A leucine sits on a helix in the middle of this binding site, offering a greasy side chain among small and polar neighbours. It belongs to a DNA-binding MarR family transcriptional regulator, the target for a two-helix minibinder. Nothing here was measured: all structures and outcomes are computed predictions.

Target: MAANPPTKAELVERLATSFGLYYGDFTLAAATAGLTPSQAKALSVLRGSPAPMRALATTLACDASNITGIVDRLEKRDLVRREPSATDRRVKNVVLTEYGERTIDTIRARMHTTLNGLDSLDDSERTALFGLLGRVFPEGPDGGTAGGAGRGTGGPEITR

Starting binder: SSRLARALKRLENKIEELKEIVALGAEMMDEEDKEEYKKILESMEKQAKKLKKEVEEAIKEEEQ

Co-folded model of the target and the binder:
Amino acid sequence: MAANPPTKAELVERLATSFGLYYGDFTLAAATAGLTPSQAKALSVLRGSPAPMRALATTLACDASNITGIVDRLEKRDLVRREPSATDRRVKNVVLTEYGERTIDTIRARMHTTLNGLDSLDDSERTALFGLLGRVFPEGPDGGTAGGAGRGTGGPEITR
Amino acid sequence: SSRLARALKRLENKIEELKEIVALGAEMMDEEDKEEYKKILESMEKQAKKLKKEVEEAIKEEEQ
């Protein structure tokens, strides 16, 4: 049987549905850990690396007062702490505690629908998907680097 | 239209699951957490309402 390629309209619908399913999965997982999606998203970003307050605000697409509230609440729960930056003593980095790391790891483990769906893809398919998404939604300093293979784990990034 | 109907069903299921989890955890949530979830649920309900109308319109068009 010959495969019919999807139209652009069908791809747009698939993207919208897929992002909605992903975010619903993430939201439910966060709720089972007693966290809001904003709080869990902050932990997810910090799981990759410590971040200054302004970088968190940019990544989470929220203003300075909103990010301060999120970090304050996470700190009250012992999920994060603030540390002075080694490179600029006036800048404070937000860092996960051990409990914060375990909490976001638990949330990730509960995203069964999303992760099981990704498990159905082999290494070649995952590489292709990652590259194609980078071409459709270019971001970062190099503006849509061909292949996109080097960007997945190293950059704090959100949908543009 | 069957894809729209499946999307609607998934969204409705997520809304109900989220309502249940938030209700069970409400005692551990302060007012700011509850307000964030209230806004999320309101947005999801609006999306579900709009999607439901689209599904109904698509089904009527296919029947004609």

That leucine is the target's Leu28. Every change below was made in the binder, and each mutant was compared with its parent, the best design up to that point.

## Arg3 to Tyr

Arg3, early in the first helix, had no steady contact with the target. Changing it to Tyr strengthened predicted binding, and the mutant became the parent. The ring lay against the target's Arg14 and Thr17, and the residue hydrogen-bonded to Ser18, probably extending the interface. The binder's Lys14 also gained polar contacts.

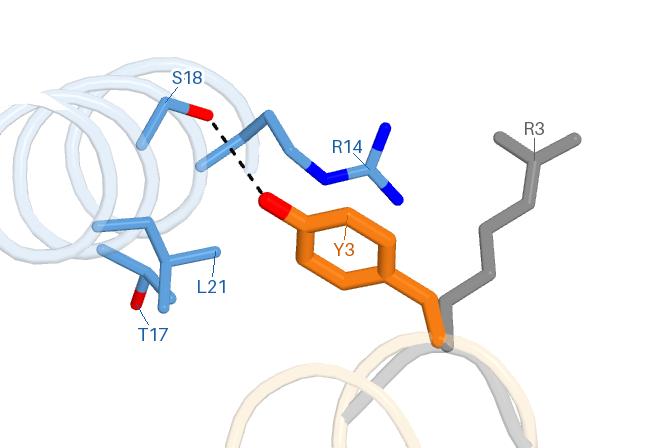
Arg3 to Tyr near Arg14, Thr17 and Ser18, with the old side chain gray, the new one orange and target residues blue. The close-ups each come from a single predicted structure, whose polar contacts are dashed; only those that persist from model to model count as bonds in the text.

## Glu36 to Ala

Glu36, in the second helix, hydrogen-bonded to the target's Thr36 and Ser38 and rested against Pro37. With Ala there, the modelled complex weakened sharply, and no reliable pose emerged. A methyl group cannot accept those hydrogen bonds, which likely helped position the helix.

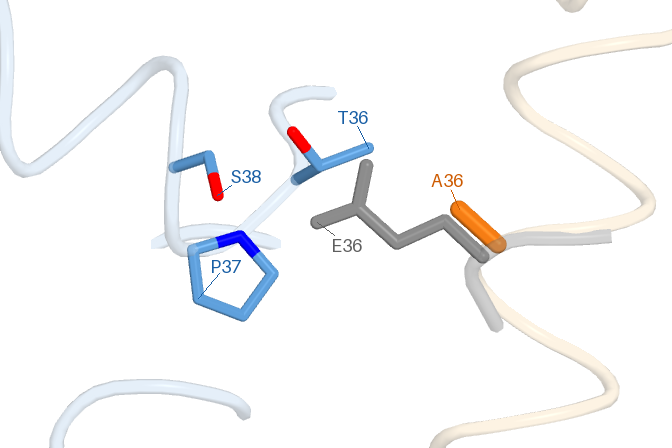
Glu36 to Ala beside the target's Thr36, Pro37 and Ser38.

## Asp30 to Tyr

Asp30, in the loop between the helices, formed a salt bridge with the target's Arg73. Replacing it with Tyr tightened the predicted grip, and the change was kept. The tyrosine leaned on Arg73, suggesting that an aromatic face suited this arginine better than a charge did.

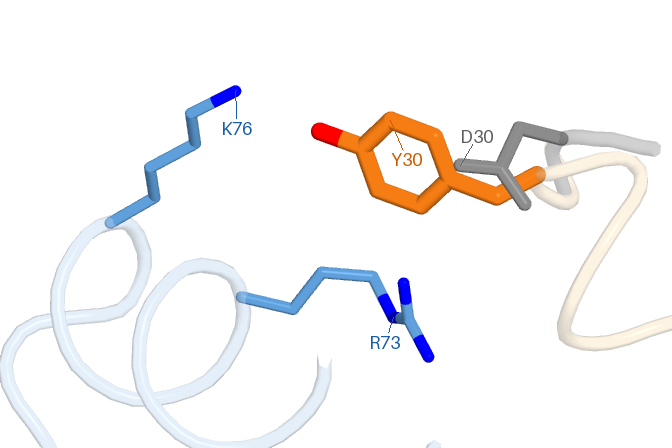
Asp30 to Tyr near the target's Arg73 and Lys76.

## Tyr3 to Pro, Glu17 to Leu

Tyr3 touched the target's Arg14, Thr17 and Ser18, while Glu17, farther along the first helix, touched Leu28. Together, Pro3 and Leu17 were predicted to reduce affinity. Leu17 still met Leu28, but Pro3 made no lasting contact, and the binder's Ala7 and Arg10 left the target's Leu21. The helix tip may have loosened, though neither change was tested alone.

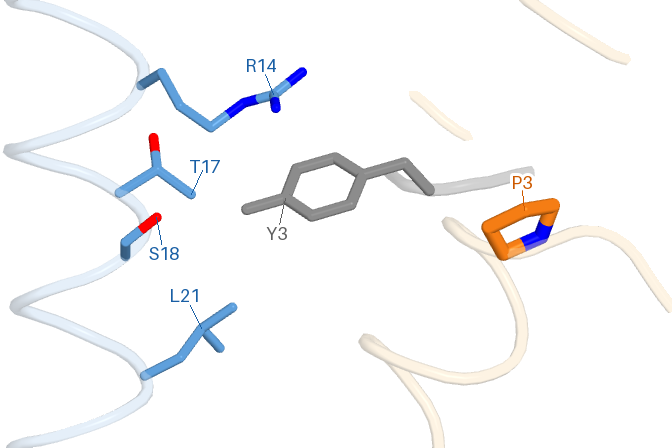
Tyr3 to Pro near the target's Arg14, Thr17 and Ser18.

## Lys14 to Phe

Lys14, midway along the first helix, lay against the target's Leu28, paired with Asp25 and hydrogen-bonded to Thr113. The Phe mutant was expected to lose much of its affinity, and could not be placed with confidence. Lysine offers a greasy stem and a charged tip, and this spot probably needed both.

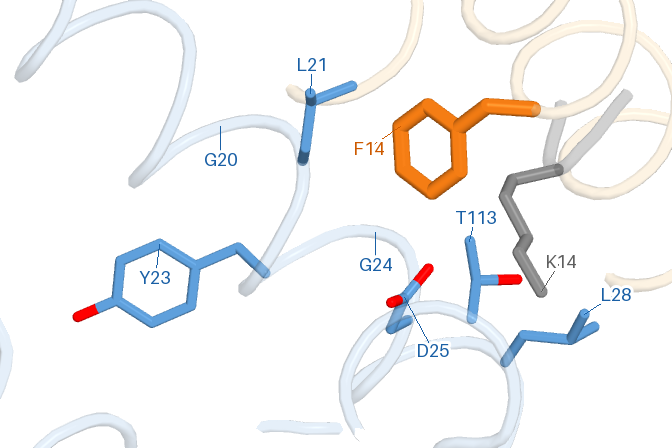
Lys14 to Phe, overlaid on the parent's pose, near the target's Asp25, Leu28 and Thr113.

## Ala7 to Val, Glu17 to Asn

In the first helix, Ala7 touched the target's Leu21 and Glu17 touched Leu28. Switching them to Val and Asn weakened predicted binding. Both contacts survived, and Val7 also reached the target's Thr17, but the binder's Tyr3 and Arg10 lost hydrogen bonds. Both new residues are poorer helix formers, so either could have contributed.

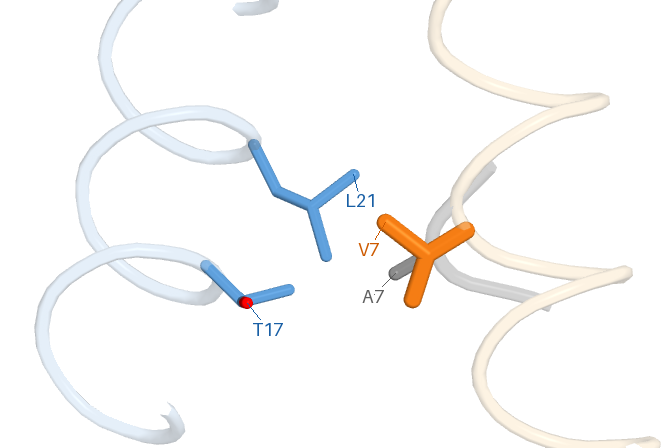
Ala7 to Val beside the target's Thr17 and Leu21.

## Asp33 to His

Asp33, early in the second helix, touched the target's Thr36, hydrogen-bonded to Gln39 and formed a salt bridge with Arg73. Owing to the change to His, the computed complex weakened greatly and had no dependable pose. Histidine is bulkier and lacks the negative charge that probably anchored this corner.

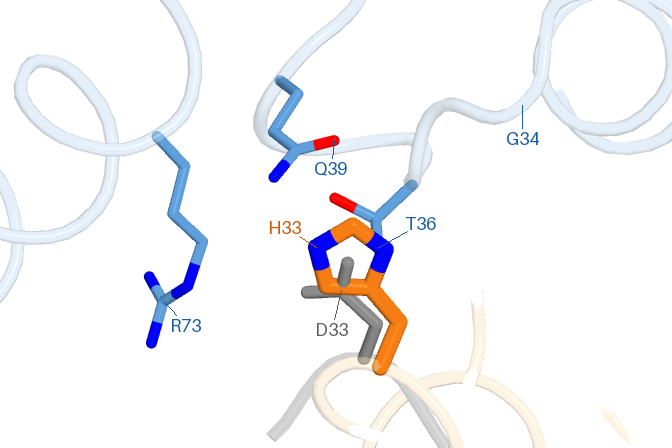
Asp33 to His near the target's Thr36, Gln39 and Arg73.

## Leu18 to Phe

Leu18, in the first helix, rested on the target's Thr27. Phe in its place loosened the predicted grip drastically, leaving the binder's placement uncertain. The rigid ring may have been too large for the gap between the helices.

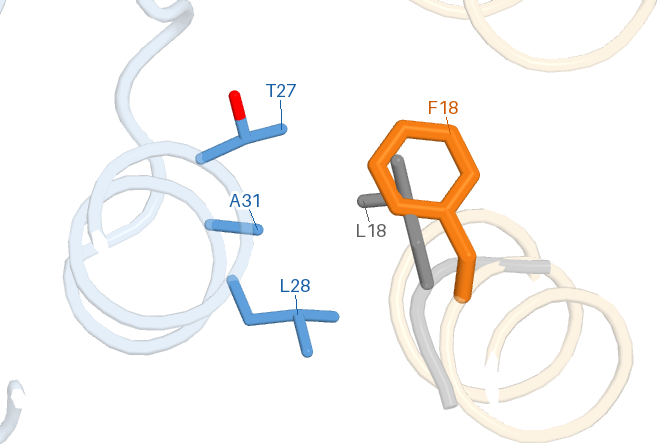
Leu18 to Phe near the target's Thr27, Leu28 and Ala31.

## Ser43 to Glu

Ser43, in the second helix, had no consistent target contact. Changing it to Glu was predicted to enhance affinity, and this mutant became the parent. Glu43 found no steady partner either, although the binder's Glu36 regained contact with the target's Pro37. The contacts do not clearly explain the gain, but glutamate does favor helices more than serine.

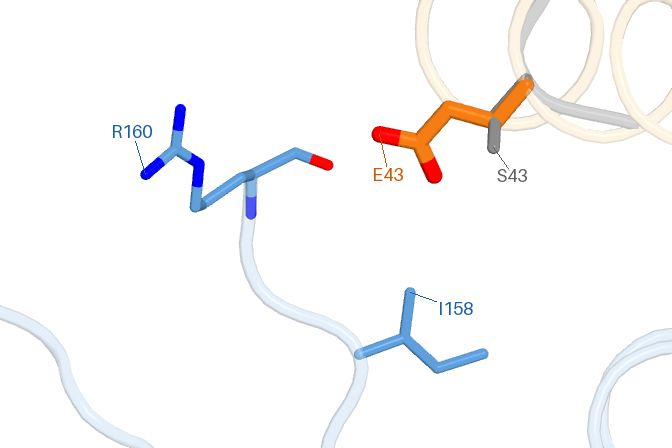
Ser43 to Glu, with the target's Ile158 and Arg160.

## Tyr37 to Phe

Tyr37, in the second helix, pressed on the target's Ala31 and Thr36 and hydrogen-bonded to the Leu35 backbone. The Phe mutant was expected to keep about the same affinity, so the parent stayed. It held the packing without the hydrogen bond, suggesting that the ring mattered more than the hydroxyl.

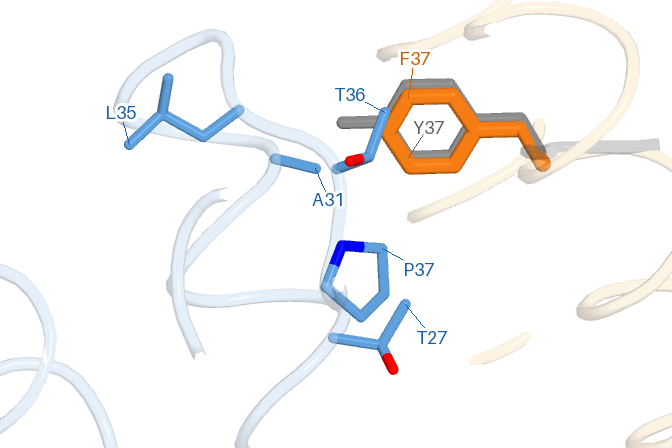
Tyr37 to Phe beside the target's Ala31, Leu35 and Thr36.

## Asp33 to Leu

Asp33 still linked the target's Thr36, Gln39 and Arg73. Changing it to Leu severely weakened predicted binding, and no trustworthy pose was found. Leucine branches like aspartate but cannot pair with polar partners, so a similar shape was apparently not enough.

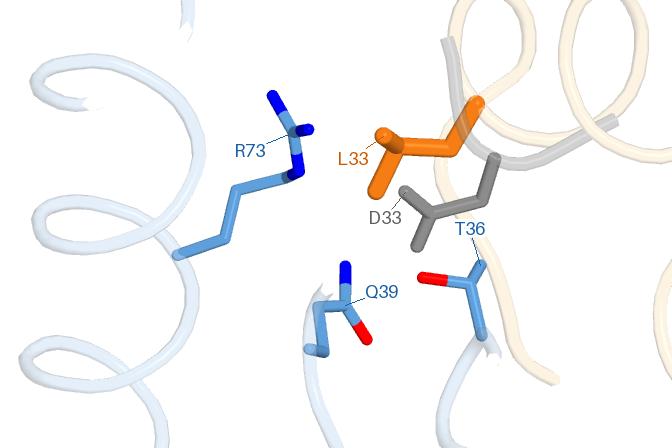
Asp33 to Leu, overlaid on the parent's pose, near the target's Thr36, Gln39 and Arg73.

## Asp33 to Tyr

The same aspartate, partner to the target's Gln39 and Arg73, was next changed to Tyr. The modelled complex weakened badly, with no settled arrangement. Tyrosine had suited Arg73 from the binder's loop, but this position seemed to need a compact acid.

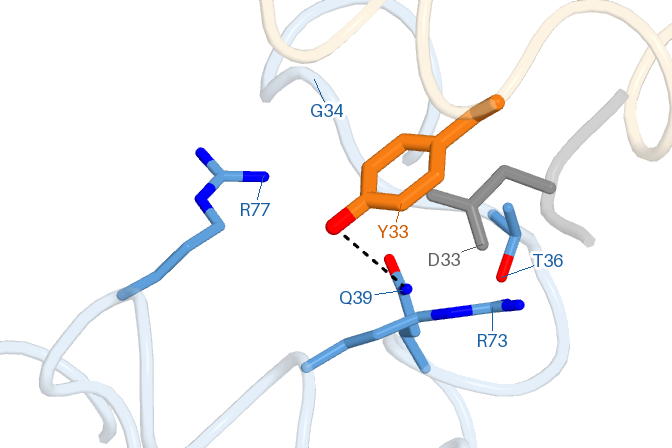
Asp33 to Tyr near the target's Thr36, Gln39 and Arg73.

## Leu18 to Thr

Leu18, which lay against the target's Thr27, was changed to Thr. The predicted grip loosened considerably. Thr18 only grazed Thr27 and Leu28, and the binder's Leu51 lost the target's Thr17. Threonine was probably too small and polar to fill the space.

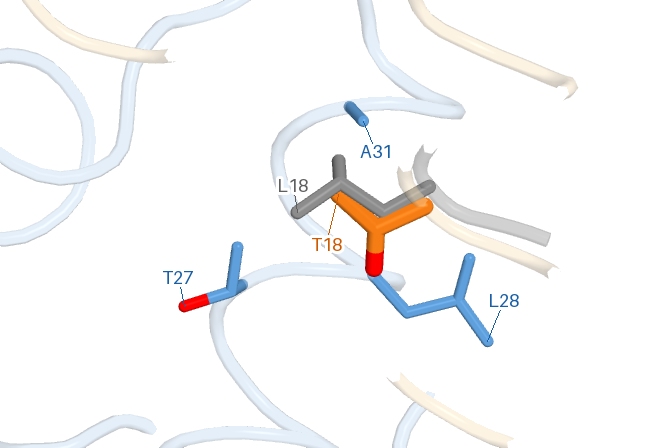
Leu18 to Thr near the target's Thr27, Leu28 and Ala31.

## Glu17 to Gln, Leu18 to Ile

Glu17 touched the target's Leu28, and Leu18 touched Thr27. Gln17 and Ile18 together were predicted to enhance affinity, and both were carried forward. Gln17 stayed on Leu28, while Ile18 reached both Thr27 and Leu28. A snugger fit or the loss of a charge beside the leucine may have helped, but the effects cannot be separated.

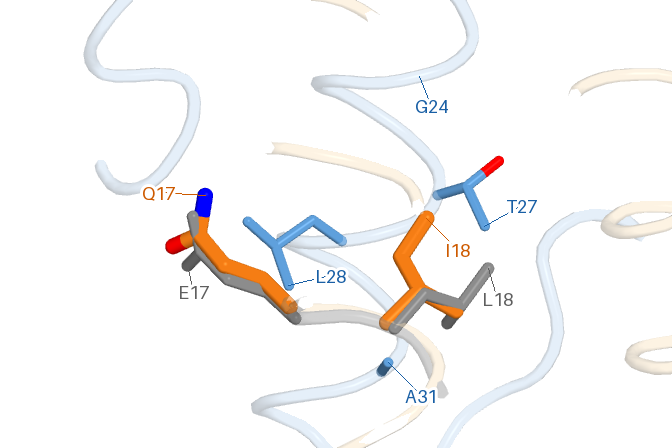
Glu17 to Gln and Leu18 to Ile beside the target's Thr27 and Leu28.

## Glu57 to Lys

Glu57, late in the second helix, made no regular target contact. The Lys mutant was expected to keep roughly its parent's affinity and was not adopted. Lys57 also stayed clear of the target, which probably explains why reversing the charge mattered little.

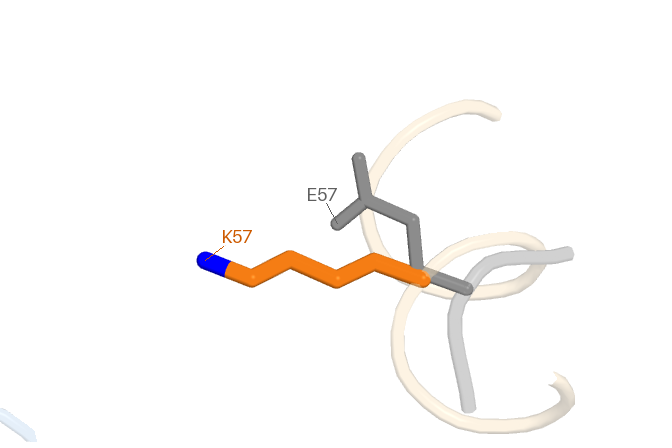
Glu57 to Lys, with no target residue close enough to draw.

## Gln17 to Phe

Gln17 rested on the target's Leu28. Changing it to Phe greatly weakened predicted binding. The ring reached the target's Gly24, Thr27 and Leu28, but the binder shifted, and its Tyr3, Ala7 and Arg10 lost packing contacts. The local gain seemingly came at the expense of the helix tip.

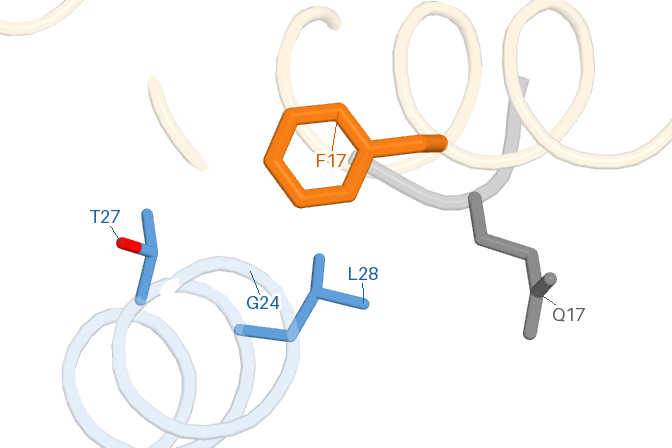
Gln17 to Phe near the target's Gly24, Thr27 and Leu28, with the parent overlaid on the new pose.

## Lys14 to Asn, Gln47 to Phe

Lys14 engaged the target's Asp25, Leu28 and Thr113, while Gln47, in the second helix, just brushed Gly20. With Asn14 and Phe47, the computed complex weakened steeply and had no credible pose. Losing the lysine's reach and charge would fit the earlier Phe14 result, though Phe47 may share the blame.

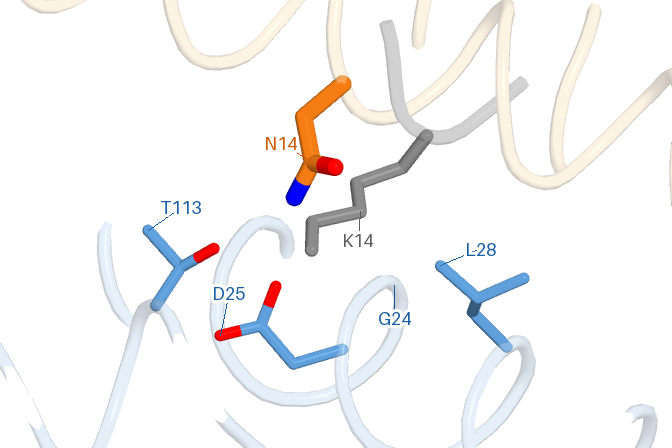
Lys14 to Asn, overlaid on the parent's pose, near the target's Asp25, Leu28 and Thr113.

## Ile21 to Phe

Ile21, late in the first helix, sat against the target's Ala31 and Thr32. Changing it to Phe loosened the predicted grip markedly. The binder took a different pose, with the ring on Thr27, Leu28 and Ala31, perhaps because the original spot could not hold it.

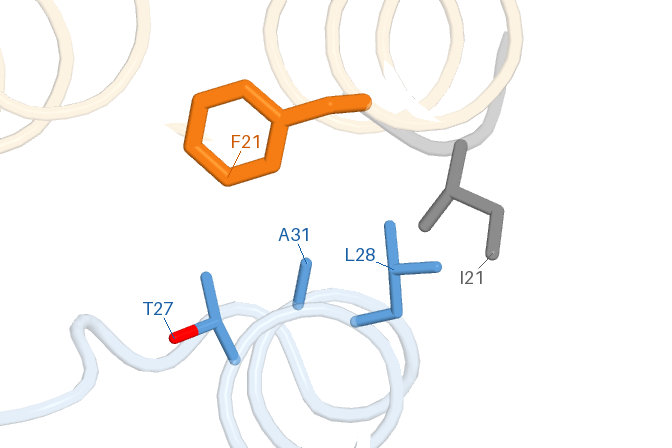
Ile21 to Phe near the target's Thr27, Leu28 and Ala31, with the parent overlaid on the new pose.

## What this target wants

The best design carried Tyr3, Gln17, Ile18, Tyr30 and Glu43. It had a confidently modelled interface and was predicted to bind far better than the starting binder.

Final binder: SSYLARALKRLENKIEQIKEIVALGAEMMYEEDKEEYKKILEEMEKQAKKLKKEVEEAIKEEEQ

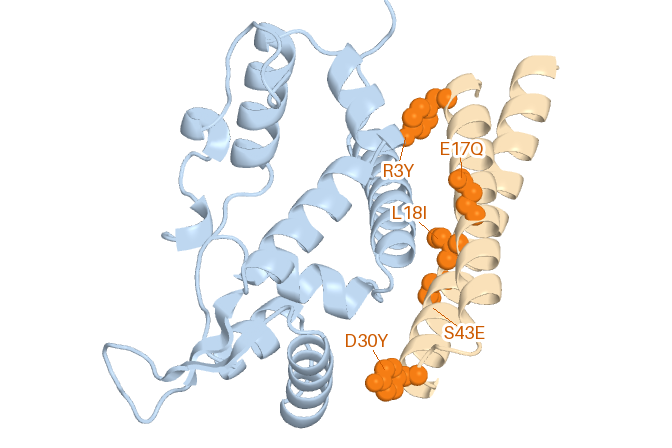
The final complex, with the target pale blue, the binder pale orange and the changed side chains as orange spheres.

The predictions favor keeping the binder's charged anchors: Lys14 for the target's Asp25 and Thr113, Asp33 for Gln39 and Arg73, and Glu36 for Thr36 and Ser38. Arg10 also paired with Asp25, but was never varied.

They favor aromatic rings at binder positions 3 and 30, against the target's Arg14 and Arg73, and at 37, where Tyr and Phe served about equally. Around the target's Thr27, Leu28 and Ala31, they favor medium-sized aliphatic residues at 18 and 21, with Gln at 17. The changes to avoid are those that strip an anchor of its charge, shrink position 18 to a polar residue, or put a bulky ring at 17, 18 or 21.